# Designing an antibody Fv against an ABM domain-containing protein

Target, an ABM domain-containing protein: MIYITVKKKLKPGTAEAYLAASQAYTDATRAEPGNLFYEHYRSVDDPDTILTIEAFTDKAAGEAHVNTDHFQNGVDGDAKQYIAERPDIMYIDAADRDGWDKMSEF

Starting Fv, numbered sequentially along its heavy and light chains: VH: QVQLQQSGPELVRPGASVKMSCKASGYTFPLAQFHWVKQRPGQALEWIGMISPAFDSVTLNQKFRGKATLNVDKSSNTAYMQLSSLTSEDSAVYYCARIMFEDNYWGQGTTLTVSS VL: DIQMTQSPASLSASVGETVTITCRASENVKKFVTWYQQKQGKSPQLLVYNANRLAEGVPSRFSGSGSGTQFSLKINSLQPEDFGGYFCQHYRGSPRTFGGGTKLEVK

Predicted structure:
Amino acid sequence: MIYITVKKKLKPGTAEAYLAASQAYTDATRAEPGNLFYEHYRSVDDPDTILTIEAFTDKAAGEAHVNTDHFQNGVDGDAKQYIAERPDIMYIDAADRDGWDKMSEF
Amino acid sequence: QVQLQQSGPELVRPGASVKMSCKASGYTFPLAQFHWVKQRPGQALEWIGMISPAFDSVTLNQKFRGKATLNVDKSSNTAYMQLSSLTSEDSAVYYCARIMFEDNYWGQGTTLTVSS
Amino acid sequence: DIQMTQSPASLSASVGETVTITCRASENVKKFVTWYQQKQGKSPQLLVYNANRLAEGVPSRFSGSGSGTQFSLKINSLQPEDFGGYFCQHYRGSPRTFGGGTKLEVK
Repeated sequence: MIYITVKKKLKPGTAEAYLAASQAYTDATRAEPGNLFYEHYRSVDDPDTILTIEAFTDKAAGEAHVNTDHFQNGVDGDAKQYIAERPDIMYIDAADRDGWDKMSEF
Repeated sequence: QVQLQQSGPELVRPGASVKMSCKASGYTFPLAQFHWVKQRPGQALEWIGMISPAFDSVTLNQKFRGKATLNVDKSSNTAYMQLSSLTSEDSAVYYCARIMFEDNYWGQGTTLTVSS
Repeated sequence: DIQMTQSPASLSASVGETVTITCRASENVKKFVTWYQQKQGKSPQLLVYNANRLAEGVPSRFSGSGSGTQFSLKINSLQPEDFGGYFCQHYRGSPRTFGGGTKLEVK
């Protein structure tokens, strides 16, 4: 599993506009055969920060993702205009995983 | 500030092989690819291929299959290109670039001269 | 392979003039075209990506346009530093072919 987390600092007060403008890119990414999930979360402590988490089945699926038309047009499409600064990213090759596990403590 | 530092000029004989390096320093986009480009004197740029460090994948222009071999050392953020069975047609400046959207950084070029 | 036919191959113009350089793709490349400037003996520098997006730090007198198979780079009110080489490149798949280049020379 290729797991990617992106932390996006938005221009003040633009989170709803960002999410609306990002929907087309989100839908296109979720339609990829190798996409396991693609999800946005808004920070409770900073409403202008969006965390995007995404996963792809393997390296081939990750490479297919960056070769798609929607990726090549630009990540987030028109929603990129609401990003205030270069996002933070973590890329993890979790070769021994295939998705979420249930937390045993609950 | 992103910088790409390529290895120095090479003067080699026909039939030899050469290995060039391209070290990226400073910030780089994690999904950016290393590209290699050939330019003979007074001629257009020619795309050799790319290597994706994130996905351990190589894509070559069919013209350079058997000629060029691409590798990357992720720990040092350094790309390598080996050219084999050198002829005078391989005499050129070779550029590396790290490319993803507006993240588009080029090295200074490596001059290869193949001479008997 | 997708071919990029760039024209003109050379162009003479004066400071203050407006020039247009064109590239034609042999197949539909959507908006996946970059424009580079290359000075004599220097590496290429990005001007435009995704057909019409100006790279950071590039003067607003540069503009890109087009989609599909027809693309243009326009330079309004030429400055002395604008003379040199210009190349288009597509990036819809592989190989990522370049246009033949345009040498922009002072008249």

All structures and binding effects here were computed, not measured.

## CDR-H3 and the light chain

The first variant, heavy p.Met100Leu, changed a residue lying against target Phe71. The mutation was predicted to be roughly binding-neutral. Leucine kept the contact, suggesting that either hydrophobic side chain suited it.

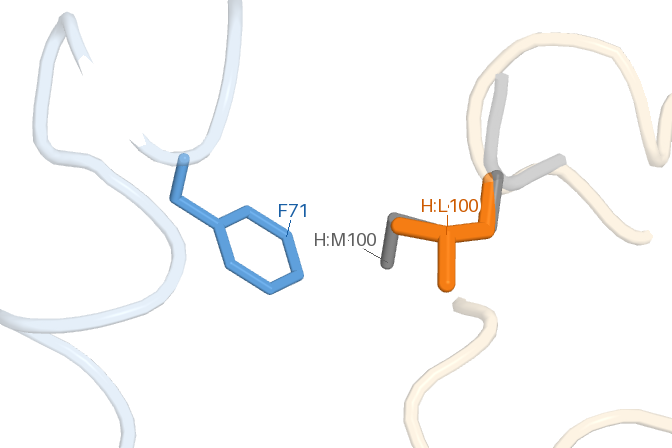
Heavy p.Met100Leu beside target Phe71, with the old side chain gray, the new orange and the target blue. Throughout, dashed lines are the polar contacts of just the one model drawn; some don't hold up in repeat predictions, and the text doesn't count them.

In light p.Phe32Asp/p.Tyr49Phe, the original phenylalanine had covered target Asp69, Gln72 and Asn73, while the tyrosine grazed Lys80. This binder was expected to bind far less tightly. It could not be placed reliably, perhaps partly because the new aspartate repelled target Asp69.

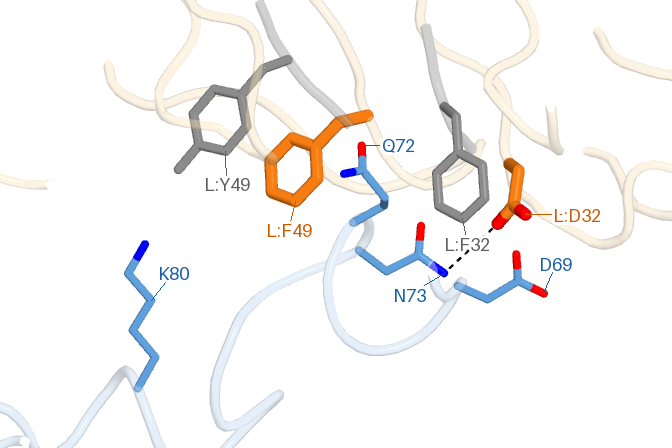
Light p.Phe32Asp/p.Tyr49Phe with target Asp69, Gln72, Asn73 and Lys80.

Heavy p.Phe101Ile/p.Asp103Gly replaced a ring touching target Phe71, Gln72, Gly74 and Val75, and an acid paired with Arg86. Modelled binding decreased sharply. The pose was uncertain, though losing the salt bridge was a plausible cause.

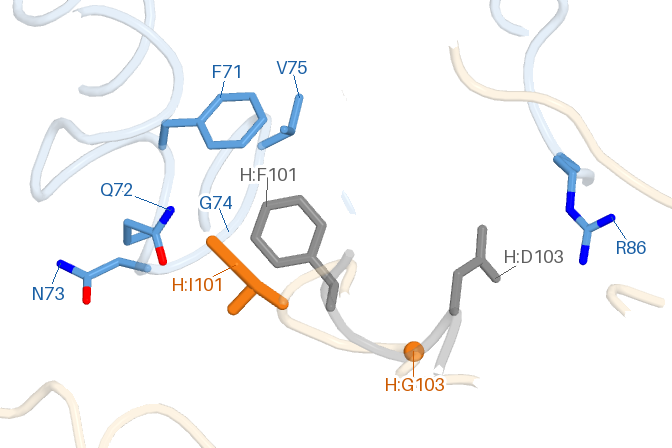
Heavy p.Phe101Ile/p.Asp103Gly with target Phe71 to Val75 and Arg86.

Light p.Lys30Arg/p.Phe32Arg/p.Tyr91Gln altered a salt bridge to target Asp69 and two rings against Gln72. The prediction made this binder much worse at holding the target. No dependable pose emerged; flexible polar side chains may have replaced the aromatic surfaces poorly.

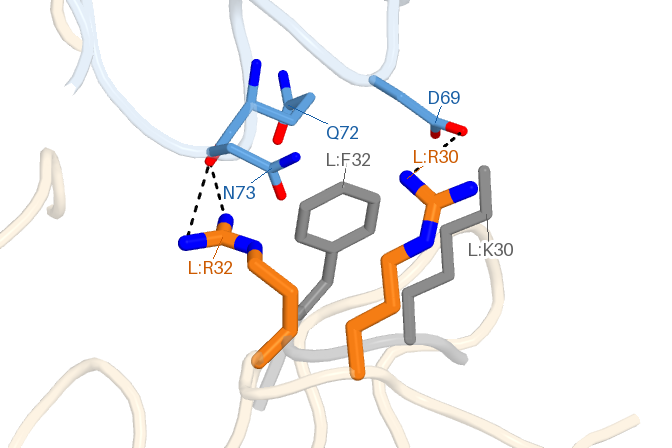
Light p.Lys30Arg/p.Phe32Arg with target Asp69, Gln72 and Asn73.

## Around CDR-H1 and CDR-H2

Heavy p.Leu31Ser/p.Phe55Val/light p.Asn50Ser shortened three side chains. The leucine had touched target Phe71 and Tyr91; the phenylalanine, target Lys59, Gly62, Glu63, Val66 and Tyr91; and the asparagine, the target Asn73 backbone. The combination was predicted to hinder binding greatly. Placement was unreliable, possibly through lost hydrophobic packing.

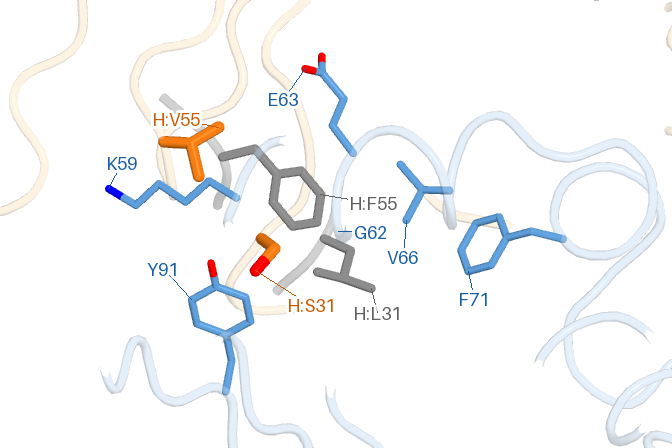
Heavy p.Leu31Ser/p.Phe55Val overlaid on the earlier pose, near target Val66, Phe71 and Tyr91.

Heavy p.Tyr27Leu/p.Asp56Ser replaced a ring against target Arg86 and a salt bridge to Lys59. The variant was expected to bind less tightly. Its contacts were unresolved, but serine could not have supplied the missing charge.

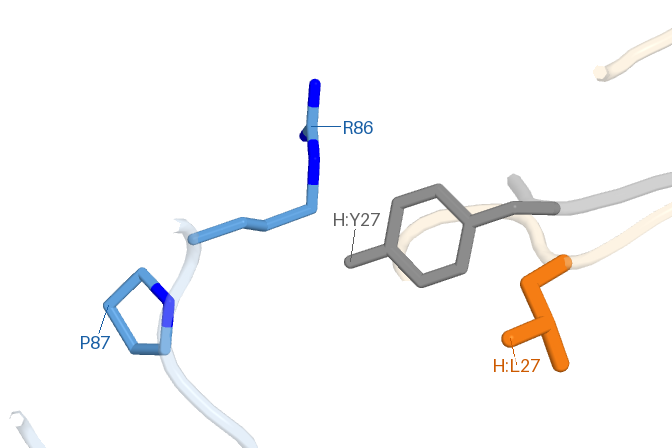
Heavy p.Tyr27Leu with target Arg86 and Pro87.

Heavy p.Phe29Asp changed a residue with no consistent target contact. Modelled binding increased greatly, and this replaced the start as the best design so far. The aspartate only grazed target Ile89, but heavy Pro30 gained packing against target Tyr91, and light Tyr49 a hydrogen bond to target Lys80. Heavy Tyr27 lost its packing against target Arg86. The benefit was probably indirect, perhaps through the loop settling differently.

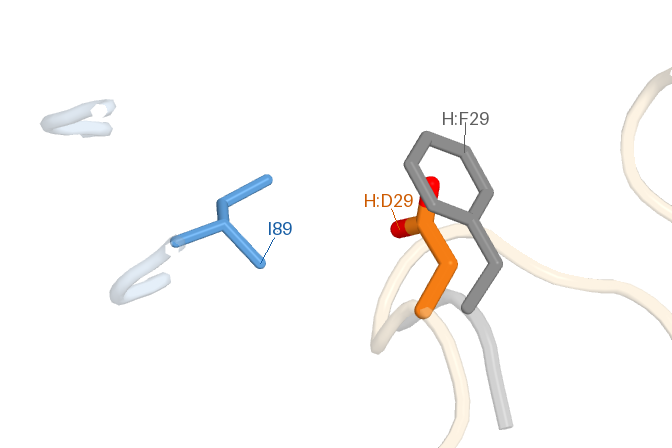
Heavy p.Phe29Asp with target Ile89.

Heavy p.Ser57Pro removed a hydrogen-bond partner of target Glu63. According to the prediction, the binder became much worse at holding the target. Proline rested against the glutamate but could not donate a hydrogen bond, and may also have strained the loop.

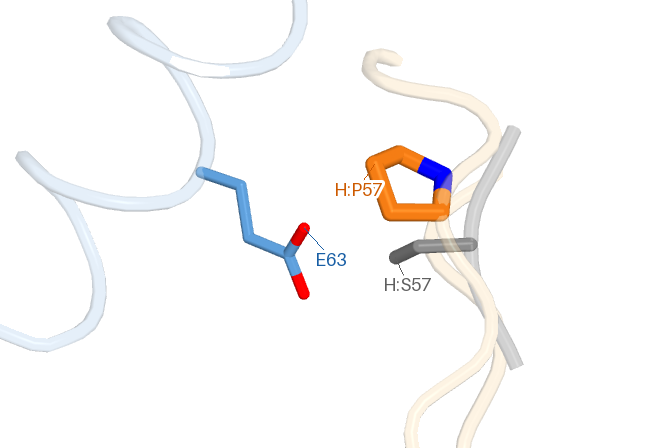
Heavy p.Ser57Pro with target Glu63.

## The heavy-chain aromatics and their neighbours

In heavy p.Tyr27Glu/p.Phe101Val/p.Glu102Gln, the tyrosine had grazed target Arg86, Pro87 and Ile89, the phenylalanine had covered the target Phe71 patch, and the glutamate had paired with target Lys80. Together the mutations were predicted to be about neutral. Heavy Glu27 made no stable contact, valine retained only target Phe71, and glutamine brushed target Lys80. The contacts did not explain why these losses were tolerated.

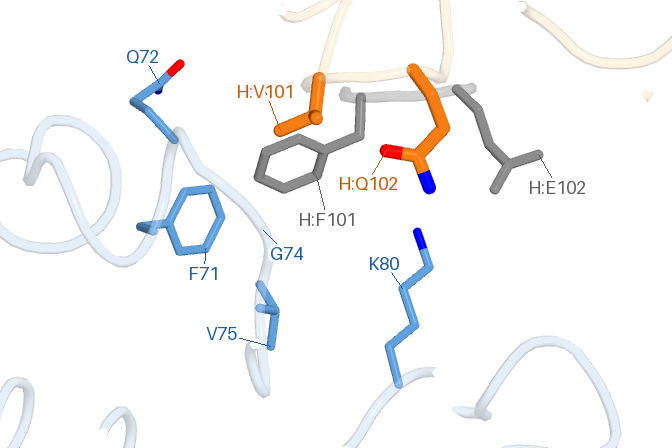
Heavy p.Phe101Val/p.Glu102Gln with target Phe71, Gln72, Val75 and Lys80.

Heavy p.Phe55Met exchanged the ring lying across target Lys59, Gly62, Glu63 and Val66. Much looser binding was expected. No reliable pose was found. Glycine leaves a shallow hollow on a helix, which a flat ring probably filled better than a flexible chain.

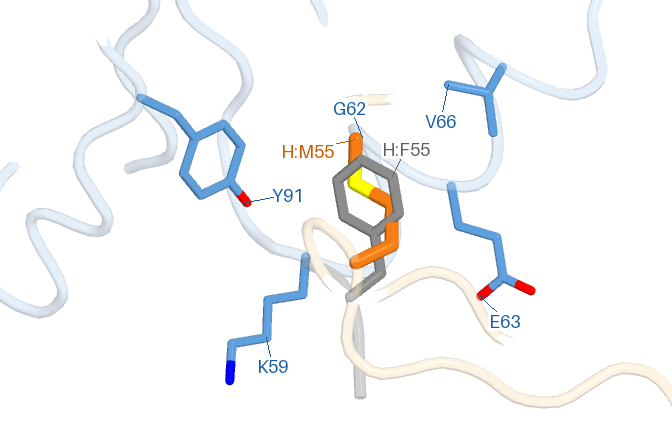
Heavy p.Phe55Met with target Lys59, Gly62, Glu63 and Val66.

Heavy p.Asp29His/p.Phe101Ile changed a marginal contact with target Ile89 and the ring on the target Phe71 patch. Modelled binding was essentially unaffected. Histidine still grazed target Ile89, and isoleucine held target Phe71 and Gln72. This tolerance pointed to heavy p.Asp103Gly as the likelier problem in the earlier pairing.

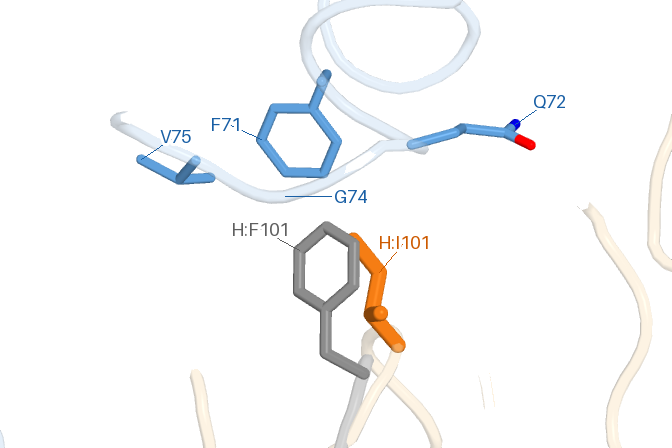
Heavy p.Phe101Ile with target Phe71, Gln72, Gly74 and Val75.

Heavy p.Phe55Arg/p.Tyr105Gln/light p.Tyr49Val replaced rings that respectively covered target Gly62, brushed Arg86 and hydrogen-bonded to Lys80. The predicted hold on the target was far worse. The pose was uncertain; an arginine near target Lys59 may have added repulsion to lost packing.

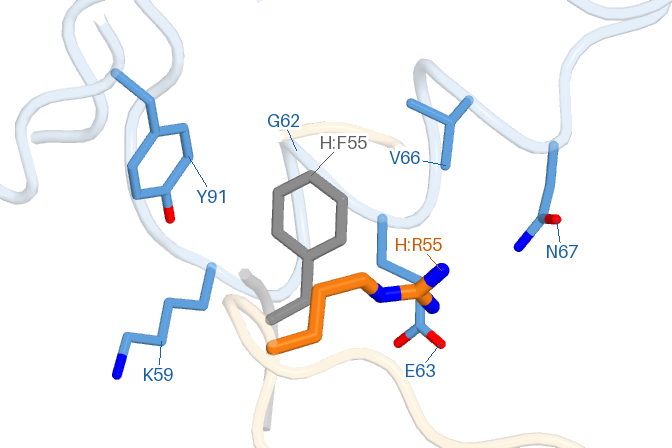
Heavy p.Phe55Arg overlaid on the earlier pose, near target Lys59, Gly62, Glu63 and Val66.

Heavy p.Pro30Phe/p.Phe101Tyr/light p.Arg96Thr altered packing against target Ile89 and Tyr91, the ring on the target Phe71 patch, and a faint contact with target Gln72. These mutations were predicted to hinder binding severely. No trustworthy pose resulted, possibly because phenylalanine crowded the space that proline had fitted.

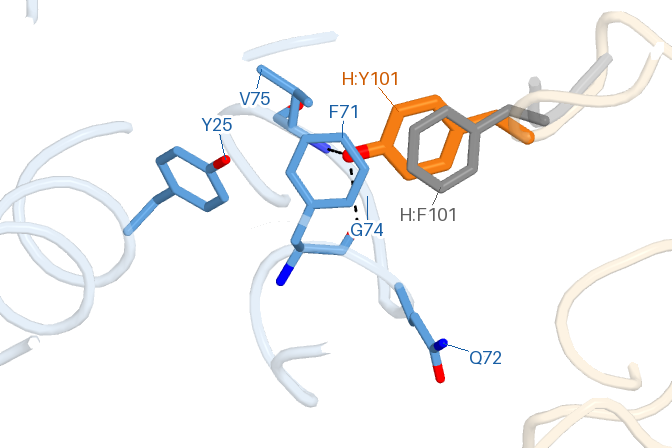
Heavy p.Phe101Tyr with target Tyr25, Phe71, Gln72 and Val75.

Heavy p.Tyr27Arg/p.Phe101Ile replaced the tyrosine skimming target Arg86, Pro87 and Ile89, and again the ring on the target Phe71 patch. Tighter binding was expected, making this the best design so far. Arginine formed a salt bridge with target Asp88, while isoleucine held target Phe71 and Gln72. The new charge pair was a plausible reason, although it was never tested alone.

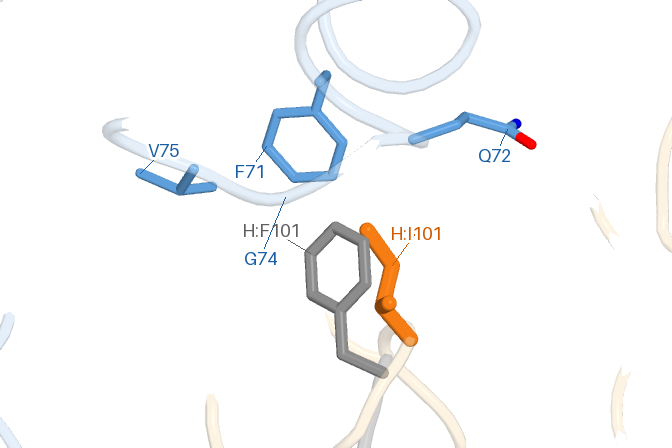
Heavy p.Phe101Ile with target Phe71, Gln72, Gly74 and Val75.

## Loops of both chains

Heavy p.Pro30Leu/light p.Phe32Leu/p.Tyr49Glu changed the proline against target Ile89 and Tyr91, the ring over target Asp69, Gln72 and Asn73, and the hydrogen bond to target Lys80. Modelled binding fell steeply. The new contacts could not be assigned, but leucine may have matched neither ring's shape.

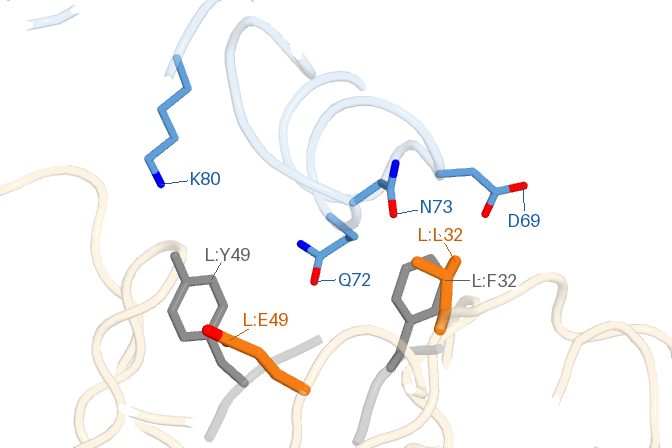
Light p.Phe32Leu/p.Tyr49Glu with target Asp69, Gln72, Asn73 and Lys80.

In heavy p.Ala32Gly/p.Met100Leu/light p.Ser94Ala, only the methionine had consistently touched the target, at Phe71. The binder was predicted to hold the target better and became the best design so far. Leucine kept that contact, and the other two made none. Since the leucine mutation alone had been neutral in the starting design, the contacts left this gain unexplained.

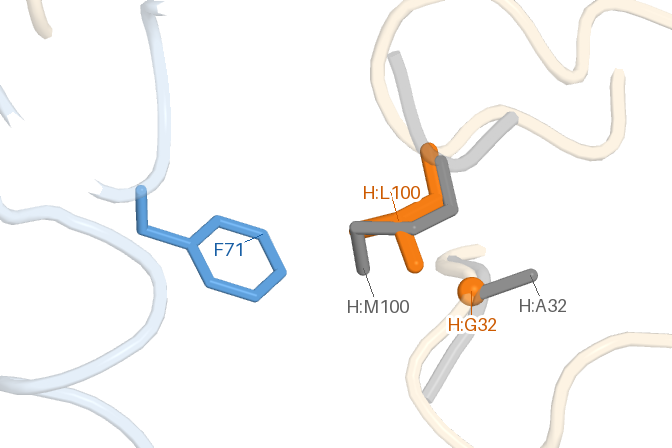
Heavy p.Ala32Gly/p.Met100Leu with target Phe71.

Heavy p.Asp29Ser/p.Phe55Ala trimmed the residue grazing target Ile89 and the ring over target Gly62. The pair was predicted to hinder binding greatly. Serine made no lasting contact, and alanine reached only target Glu63. Heavy Leu31 and Asp56 also lost packing against target Ile4 and Lys59, respectively. As in the other replacements of heavy Phe55, losing the ring probably mattered.

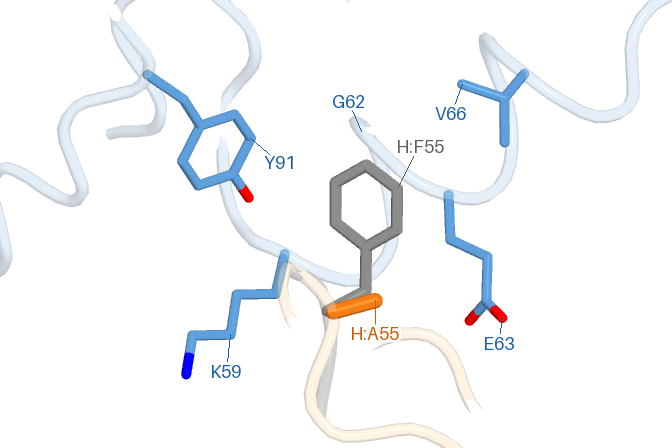
Heavy p.Phe55Ala with target Lys59, Gly62, Glu63 and Val66.

Heavy p.Ser57Thr/light p.Lys30Asn/p.Arg53Lys changed the respective partners of target Glu63, Asp69 and the Asn73 backbone. The binder was expected to bind less tightly. Threonine kept its hydrogen bond and added packing, asparagine traded a salt bridge for a hydrogen bond, and lysine lost contact. Light Asn50 gained a hydrogen bond to the target Gln72 backbone, and light Arg92 a salt bridge to target Asp69, but these apparently did not compensate.

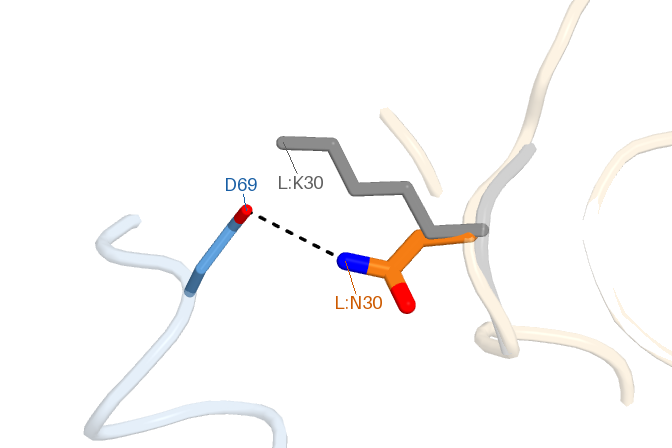
Light p.Lys30Asn with target Asp69.

## The whole interface

The best design overall carried heavy p.Tyr27Arg/p.Phe29Asp/p.Ala32Gly/p.Met100Leu/p.Phe101Ile/light p.Ser94Ala. It was predicted to bind far better than the start, with a confidently modelled interface.

Its sequence: VH: QVQLQQSGPELVRPGASVKMSCKASGRTDPLGQFHWVKQRPGQALEWIGMISPAFDSVTLNQKFRGKATLNVDKSSNTAYMQLSSLTSEDSAVYYCARILIEDNYWGQGTTLTVSS VL: DIQMTQSPASLSASVGETVTITCRASENVKKFVTWYQQKQGKSPQLLVYNANRLAEGVPSRFSGSGSGTQFSLKINSLQPEDFGGYFCQHYRGAPRTFGGGTKLEVK

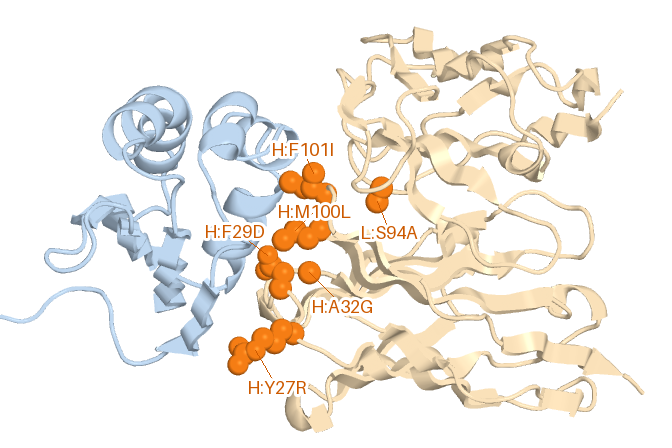
The final complex, with the target pale blue, the binder pale orange and side chains differing from the start as orange spheres.

On the heavy chain, the predictions favored Phe55 over target Gly62, compact hydrophobic Pro30 and Leu31 against the target strands, and aliphatic Leu100 and Ile101 against target Phe71. Heavy Asp56, Glu102 and Asp103 paired with target Lys59, Lys80 and Arg86, although the Lys80 pair appeared dispensable. Heavy Ser57 and the Ala54 backbone supplied hydrogen bonds to target Glu63 and Tyr91. Aspartate was preferred to phenylalanine at heavy position 29. Heavy Arg27 may have helped, but its salt bridge was not among the final contacts.

On the light chain, the predictions favored aromatic Phe32 and Tyr91 around target Gln72, with basic Lys30 and Arg53 reaching target Asp69 and the Asn73 backbone.

They argued most directly against replacing heavy Phe55 or putting proline at heavy position 57. Mutations of heavy Pro30, heavy Asp103 and light Phe32 also looked costly, though only combined variants supported that inference.